Editing a nanobody against a STAS domain-containing protein

The target was a STAS domain-containing protein from Nitrospiria.

Target sequence: MQWGLQILPDAVVVRIFGLPDHSLGEMFEKATERAMSLENRKVLVDFSDVESIGPMGLTFCAYGLYHLQGLGIPVALIQPPASLLPILSMHGMKEFPVVFNHECDARTLN

Starting nanobody, numbered sequentially along the chain: EVQLVESGGRLVRTGGSLRLSCAASGSTFSIFLMGWFRQAPGKEREVVALIFPRTDITWHADFVKGRFTISRDNAKNTVYLQMNSLKPEDTAVYYCAAINFRSYDFYWGQGTQVTVSS

Predicted complex (target, then binder):
């Protein structure tokens, strides 16, 4: 997969291209670092160019979201593939992350 | 390095129950995300359940909906998968995995066969 960060006034946006793989580990680490240094930043993870996620990609997403939740950083997922949606039922992680169809709506996350 | 050994896989009837165990040795067990994965013949490996380090947060795939429960015993360095209401489609090799929080490396066991007969 390829990925990039975009820093907005109110959010760190991560854009993902291709099939998610172990690179999600570095991606979440960098997104977390930027969000922490910019105080009150939220993280938006853009899956709009991702059609599916495999079991390793799902696991790394679960791990990255767990980490972000532990730091109290709000997270939105934009257009996550259907195969990622089961992650939203993680025990003990109710109301996190929040799913949106459009980035403009995700930017309203508080 | 961590080594993982699964056990408990066997033949069971539809509707039966089975408990899988995964013993970990080597690195500190409590810092790993642990999981159960499965692979049926001719299919891709899929994630069944995850248990996160230092908390009781768990995740289970929708296809095991309340039938399977992952748990861990940190004193024994062991992860379990309690499997209830088994169906023939649960037939697969079940793998234990450990994921390092900082390196994102996967460590795999060799697998244990579960076969569910009608």
């Amino acid at each position: 997969m390829q990925w990039g960060l975009q820093i907005l006034p109110d959010a760190v946006v991560v854009r993902i291209f291709g099939l998610p793989d172990h690179s999600l580990g570095e991606m979440f680490e960098k997104a977390t670092e930027r969000a922490m240094s910019l105080e009150n930043r939220k993280v938006l993870v853009d899956f709009s160019d991702v059609e599916s996620i495999g079991p390793m990609g799902l696991t790394f997403c679960a791990y990255g979201l767990y980490h972000l939740q532990g730091l109290g950083i709000p997270v939105a997922l934009i257009q996550p593939p259907a195969s990622l949606l089961p992650i939203l039922s993680m025990h003990g992680m109710k109301e996190f992350p929040v799913v949106f169809n459009h980035e403009c709506d995700a930017r309203t996350l508080n | 390095e961590v080594q993982l050994v699964e056990s408990g896989g066997r033949l069971v009837r539809t509707g039966g129950s089975l408990r899988l165990s995964c013993a970990a040795s080597g690195s500190t067990f409590s810092i790993f995300l642990m999981g159960w994965f499965r692979q049926a013949p001719g299919k891709e490996r899929e994630v069944v359940a995850l248990i996160f380090p230092r908390t009781d947060i768990t995740w289970h795939a929708d296809f095991v909906k309340g039938r399977f429960t992952i748990s861990r015993d940190n004193a024994k360095n062991t992860v379990y998968l309690q499997m209830n209401s088994l169906k023939p489609e649960d037939t697969a090799v079940y793998y234990c995995a450990a994921i390092n929080f900082r390196s994102y490396d996967f460590y795999w066991g060799q697998g244990t066969q579960v076969t569910v007969s009608s």

All structures and binding changes here came from computational modelling rather than measurement.

1. The first candidate, with the nanobody edits Phe52Ile, Arg54Lys and Ile57Pro, was predicted to bind more weakly than the starting design. In CDR2, Phe52 had rested against target Ala62, Tyr66 and Met90, and Ile57 against Tyr66, while Arg54 had no lasting contact. Losing the aromatic ring may have cost packing, but the candidate could not be placed reliably.

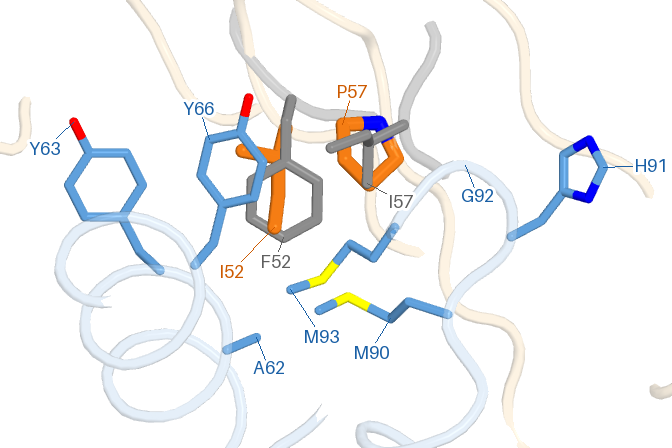
Phe52Ile and Ile57Pro near target Ala62, Tyr66 and Met90, with old side chains gray, new ones orange and target residues blue. Here and below, any dashes link polar atoms that lie close in one sampled model; the text counts only contacts that most of the models share.

2. Leu33Phe with Ile57Leu was predicted to be deleterious relative to the start. Leu33 in CDR1 had touched target Tyr63, and Ile57 target Tyr66. Both replacements stayed hydrophobic, so shape may have mattered, though the new contacts were uncertain.

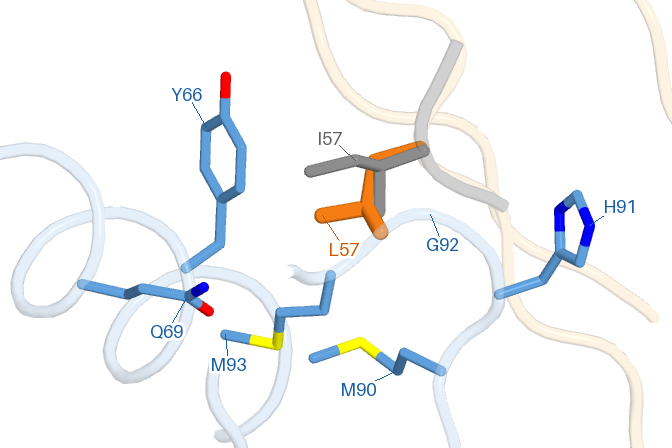
Ile57Leu beside target Tyr66, Met90 and His91.

3. Combining Phe52Ile, Asn100Asp and Phe106Met weakened predicted binding. In CDR3, Phe106 had covered target Met56, Thr59 and Phe60, while Asn100 only grazed target Tyr63. The edits removed two rings and added a charge, but no dependable model showed which mattered.

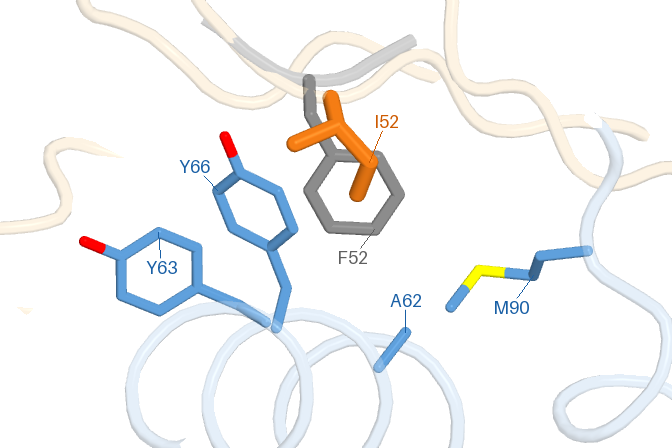
Phe52Ile among target Ala62, Tyr63, Tyr66 and Met90.

4. Phe52Tyr and Ile57Phe together were predicted to be strongly deleterious. Both original side chains had leaned on target Tyr66. An added hydroxyl and a bulkier neighbour could have crowded that patch, although the candidate's placement was uncertain.

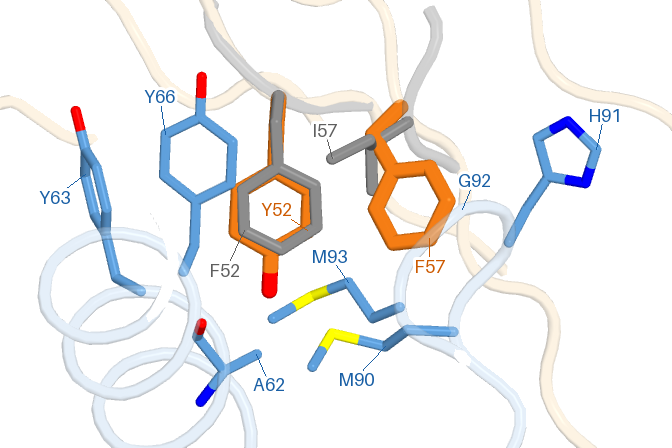
Phe52Tyr and Ile57Phe laid onto the earlier design's pose, near target Tyr66 and Met90.

5. The candidate carrying Phe52Tyr and Trp59Met was predicted to bind much more weakly. Trp59 in CDR2 had contacted target Leu58, Pro86, Ile87 and Met90 and hydrogen-bonded to the Pro86 backbone. Methionine offers neither that donor nor a broad ring, a plausible cost, but its contacts were unresolved and Phe52Tyr may have contributed.

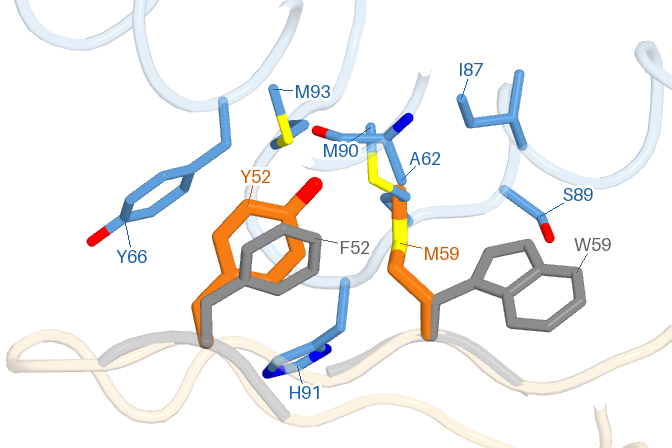
Trp59Met and Phe52Tyr laid onto the earlier design's pose, near target Tyr66, Ile87 and Met90.

6. Pairing Leu33Ile with Phe106Pro was predicted to be deleterious, leaving the starting design as the current lead. No reliable arrangement emerged. Proline may have constrained CDR3 and lost the ring's coverage of target Met56, Thr59 and Phe60, while isoleucine changed the branching beside target Tyr63.

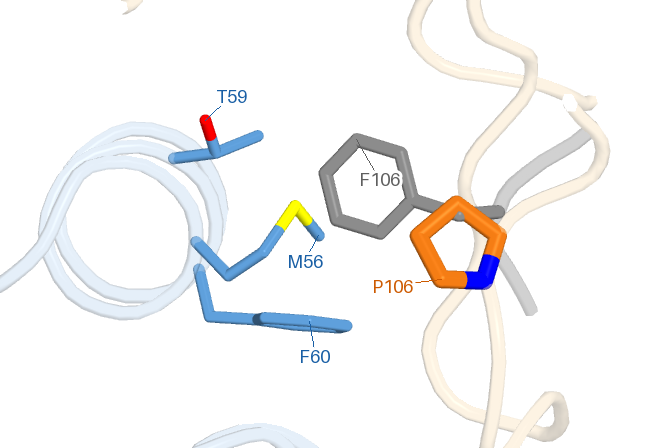
Phe106Pro facing target Met56, Thr59 and Phe60.

7. With Ile99Val and Phe106Met, the nanobody was predicted to bind more tightly and became the current lead. In CDR3, Val99 kept target Tyr63 and exchanged Thr59 for Phe60. Met106 also left target Thr59 but retained Met56 and Phe60, and nanobody Ile57 gained target His91. The smaller hydrophobic pair may have settled better against the helix.

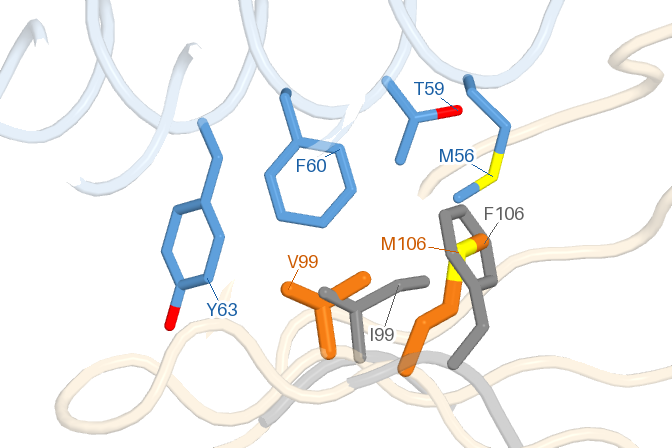
Phe106Met and Ile99Val with target Met56, Thr59, Phe60 and Tyr63.

8. Adding Phe52Ile, Ile57Pro and Tyr104Phe to the current lead was predicted to be strongly deleterious. Each position gave something up: Ile52 lost target Ala62, Pro57 lost target His91, and Phe104 in CDR3 lost target Glu29 while keeping Gly25 and Phe60. Thinner packing across both loops was a likely cause.

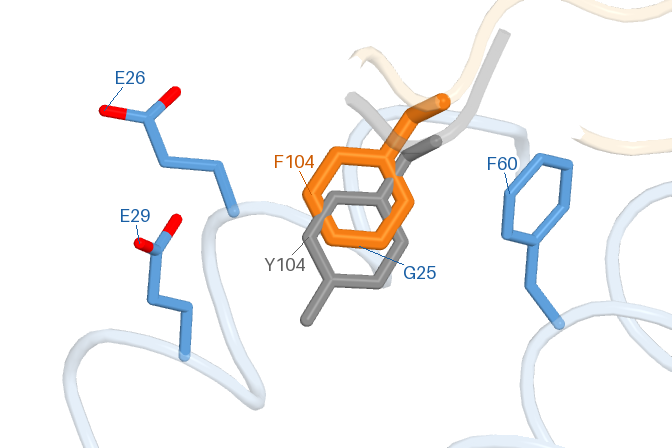
Tyr104Phe near target Gly25, Glu26, Glu29 and Phe60.

9. Phe52Ile and Tyr104Phe, with Ile57 retained, gave much weaker predicted binding than the current lead. Proline was therefore not needed for a large loss. The new contacts were unclear, but the edits removed the ring beside target Ala62 and the hydroxyl from the side chain touching target Glu29.

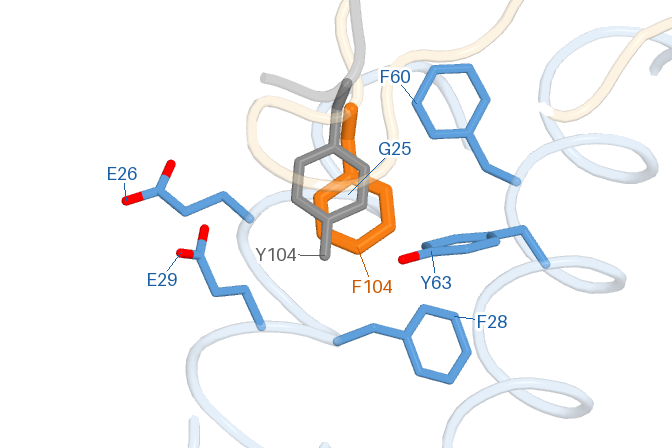
Tyr104Phe with target Gly25, Phe28, Glu29 and Phe60.

10. Phe32Lys with Tyr104Phe was predicted to be beneficial, and both edits entered the current lead. In CDR1, Lys32 lay against target Tyr63, which Phe32 had only brushed. Phe104 kept target Gly25, Glu29 and Phe60 and added Glu26 and Tyr63. These gains apparently outweighed nanobody Leu33 and Pro53 leaving target Tyr63, and Pro53 losing its backbone hydrogen bond to target Tyr66. The contrast with candidate 9 cast suspicion on Phe52Ile.

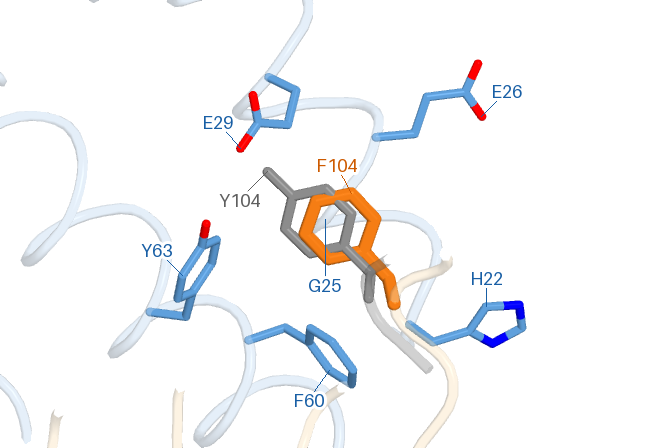
Tyr104Phe among target Gly25, Glu26, Glu29, Phe60 and Tyr63.

11. Phe52Ile plus Asp105Ala sharply weakened predicted binding. Ile52 held on to target Tyr66 and Met90 but no longer reached Ala62 or Tyr63. Nanobody position 105 had no persistent contact before or after, making the missing ring the likelier cause.

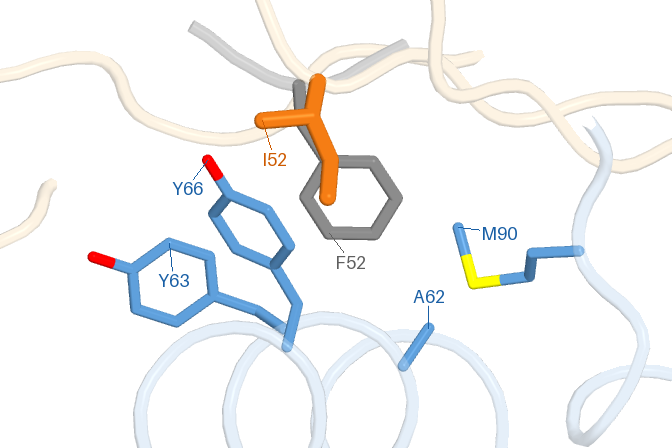
Phe52Ile facing target Ala62, Tyr63, Tyr66 and Met90.

12. The candidate with Ile57Val, Asn100Ser and Met106Asp was predicted to bind more tightly and took over as the current lead. Val57 added target Met90 to Tyr66, Gly92 and Met93, and Ser100 just reached target Tyr63. Asp106 kept target Met56 but lost Phe60. Nanobody Ile31 gained a backbone hydrogen bond to target Tyr63, Leu33 returned to that ring, and framework Phe37 reached target Met56. Meanwhile, Trp59 left target Leu58, and Phe104 left target Glu26 and Glu29. The benefit may have come from this wider resettling, with no single edit isolated.

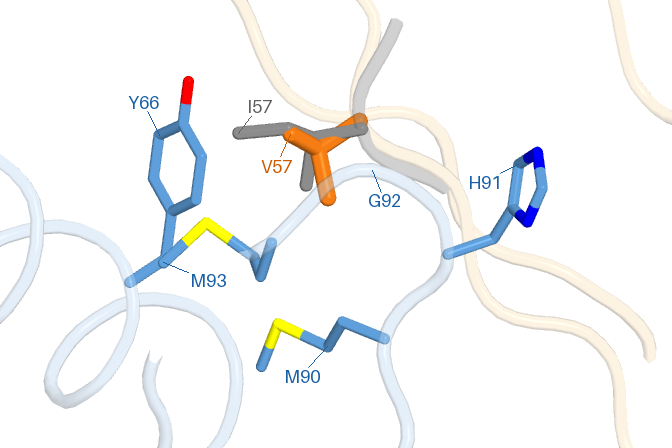
Ile57Val beside target Tyr66, Met90, Gly92 and Met93.

13. Phe104Trp and Asp106Phe were predicted to be highly deleterious together. Phe106 covered target Met56, Thr59 and Phe60 again, but Trp104 lost target His22 and Leu24. Among other shifts, the hydrogen bond from nanobody Ile31 to target Tyr63 disappeared. The added bulk perhaps displaced the loops despite improving some local packing.

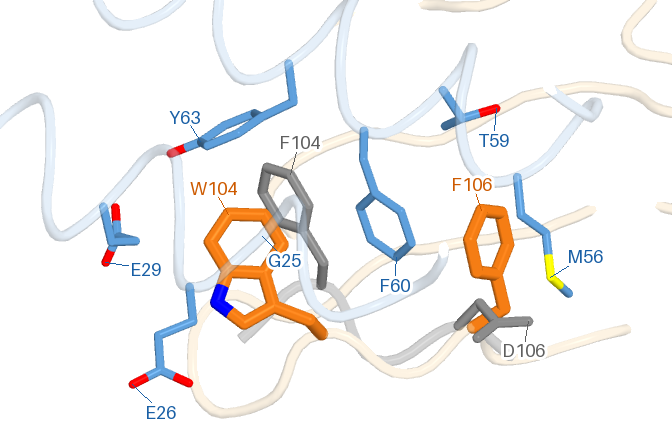
Phe104Trp and Asp106Phe near target Gly25, Met56, Phe60 and Tyr63.

14. With Phe52Ile and Phe101Val, binding was predicted to be far weaker. Ile52 retained only target Tyr66, CDR3 position 101 moved from target His67 to Tyr63, and nanobody Ile31 lost its hydrogen bond. The short, branched side chains probably could not span the surfaces that the rings had covered.

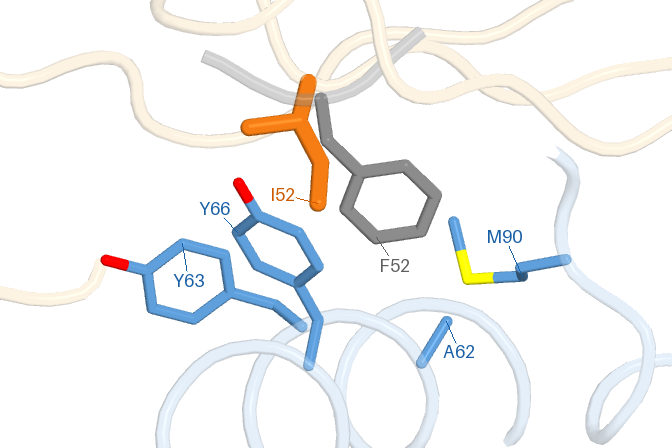
Phe52Ile alongside target Ala62, Tyr63, Tyr66 and Met90.

15. Lys32Phe, Pro53Val and Phe104Tyr produced a large predicted loss of binding. This reversed candidate 10's edits and replaced a CDR2 proline that, in the current lead, again touched target Tyr63 and hydrogen-bonded through its backbone to Tyr66. Loop shape may have suffered, but without a trustworthy model the cause stayed open.

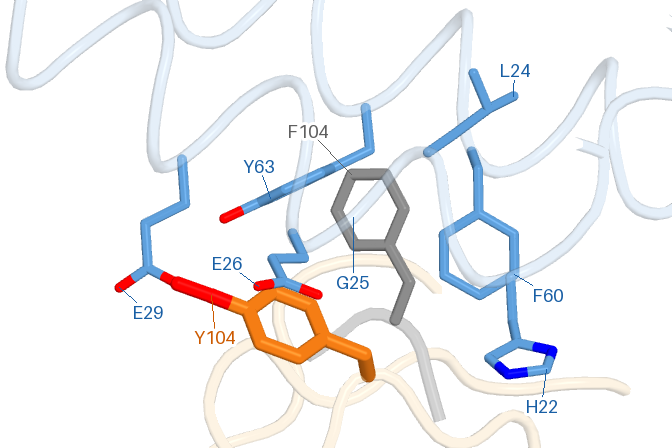
Phe104Tyr near target His22, Leu24, Gly25, Phe60 and Tyr63.

16. Leu33Val with Ser103Tyr was predicted to be strongly deleterious. Val33 still touched target Tyr63, while Tyr103 in CDR3 lost serine's faint contact with target His22. Nanobody Trp59 even regained target Leu58. These small changes did not explain so large a loss.

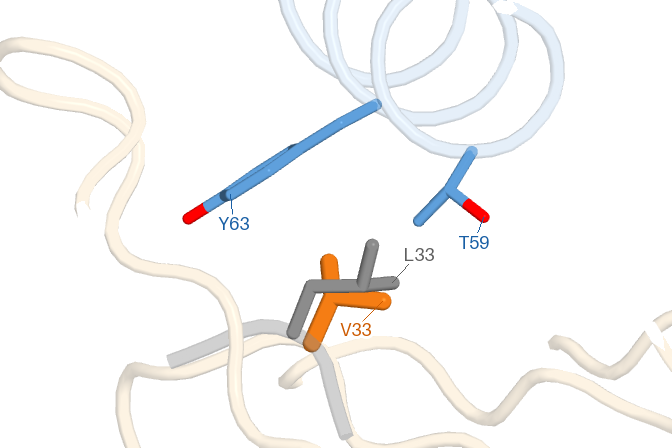
Leu33Val beside target Thr59 and Tyr63.

Candidate 12 was the best design overall and was predicted to bind much more tightly than the start. It carried Phe32Lys, Ile57Val, Ile99Val, Asn100Ser, Tyr104Phe and Phe106Asp, the last by way of methionine.

Final sequence: EVQLVESGGRLVRTGGSLRLSCAASGSTFSIKLMGWFRQAPGKEREVVALIFPRTDVTWHADFVKGRFTISRDNAKNTVYLQMNSLKPEDTAVYYCAAVSFRSFDDYWGQGTQVTVSS

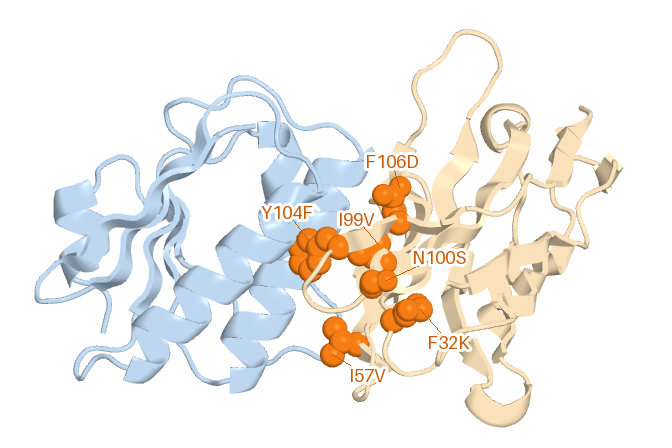
The whole final complex, with the target pale blue, the nanobody pale orange and side chains that differ from the start as orange spheres.

The predictions favored a binder that covered the target's helical face from Pro55 to His67 and the region around Met90. Aromatic side chains appeared central: Phe52 across target Ala62, Tyr63, Tyr66 and Met90, Trp59 packing and hydrogen-bonding at target Pro86, and Phe104 between target His22 and Phe60. In the confidently modelled final interface, framework Phe37, Val47 and Trp108 added hydrophobic cover around target Pro55 and Met56. The backbones of nanobody Ile31, Pro53 and Thr58 hydrogen-bonded to target Tyr63, Tyr66 and His91, respectively, and nanobody Arg102 formed a salt bridge with target Glu29.

Around those anchors, the predictions favored smaller side chains: valine at nanobody positions 57 and 99, and methionine or aspartate at 106. They disfavored every candidate that replaced Phe52 or Leu33, those that replaced Pro53, Trp59 or Phe101, those with proline at 57 or 106, and the one enlarging 104 and 106 together. Because edits always came in groups, these preferences were best supported as combinations.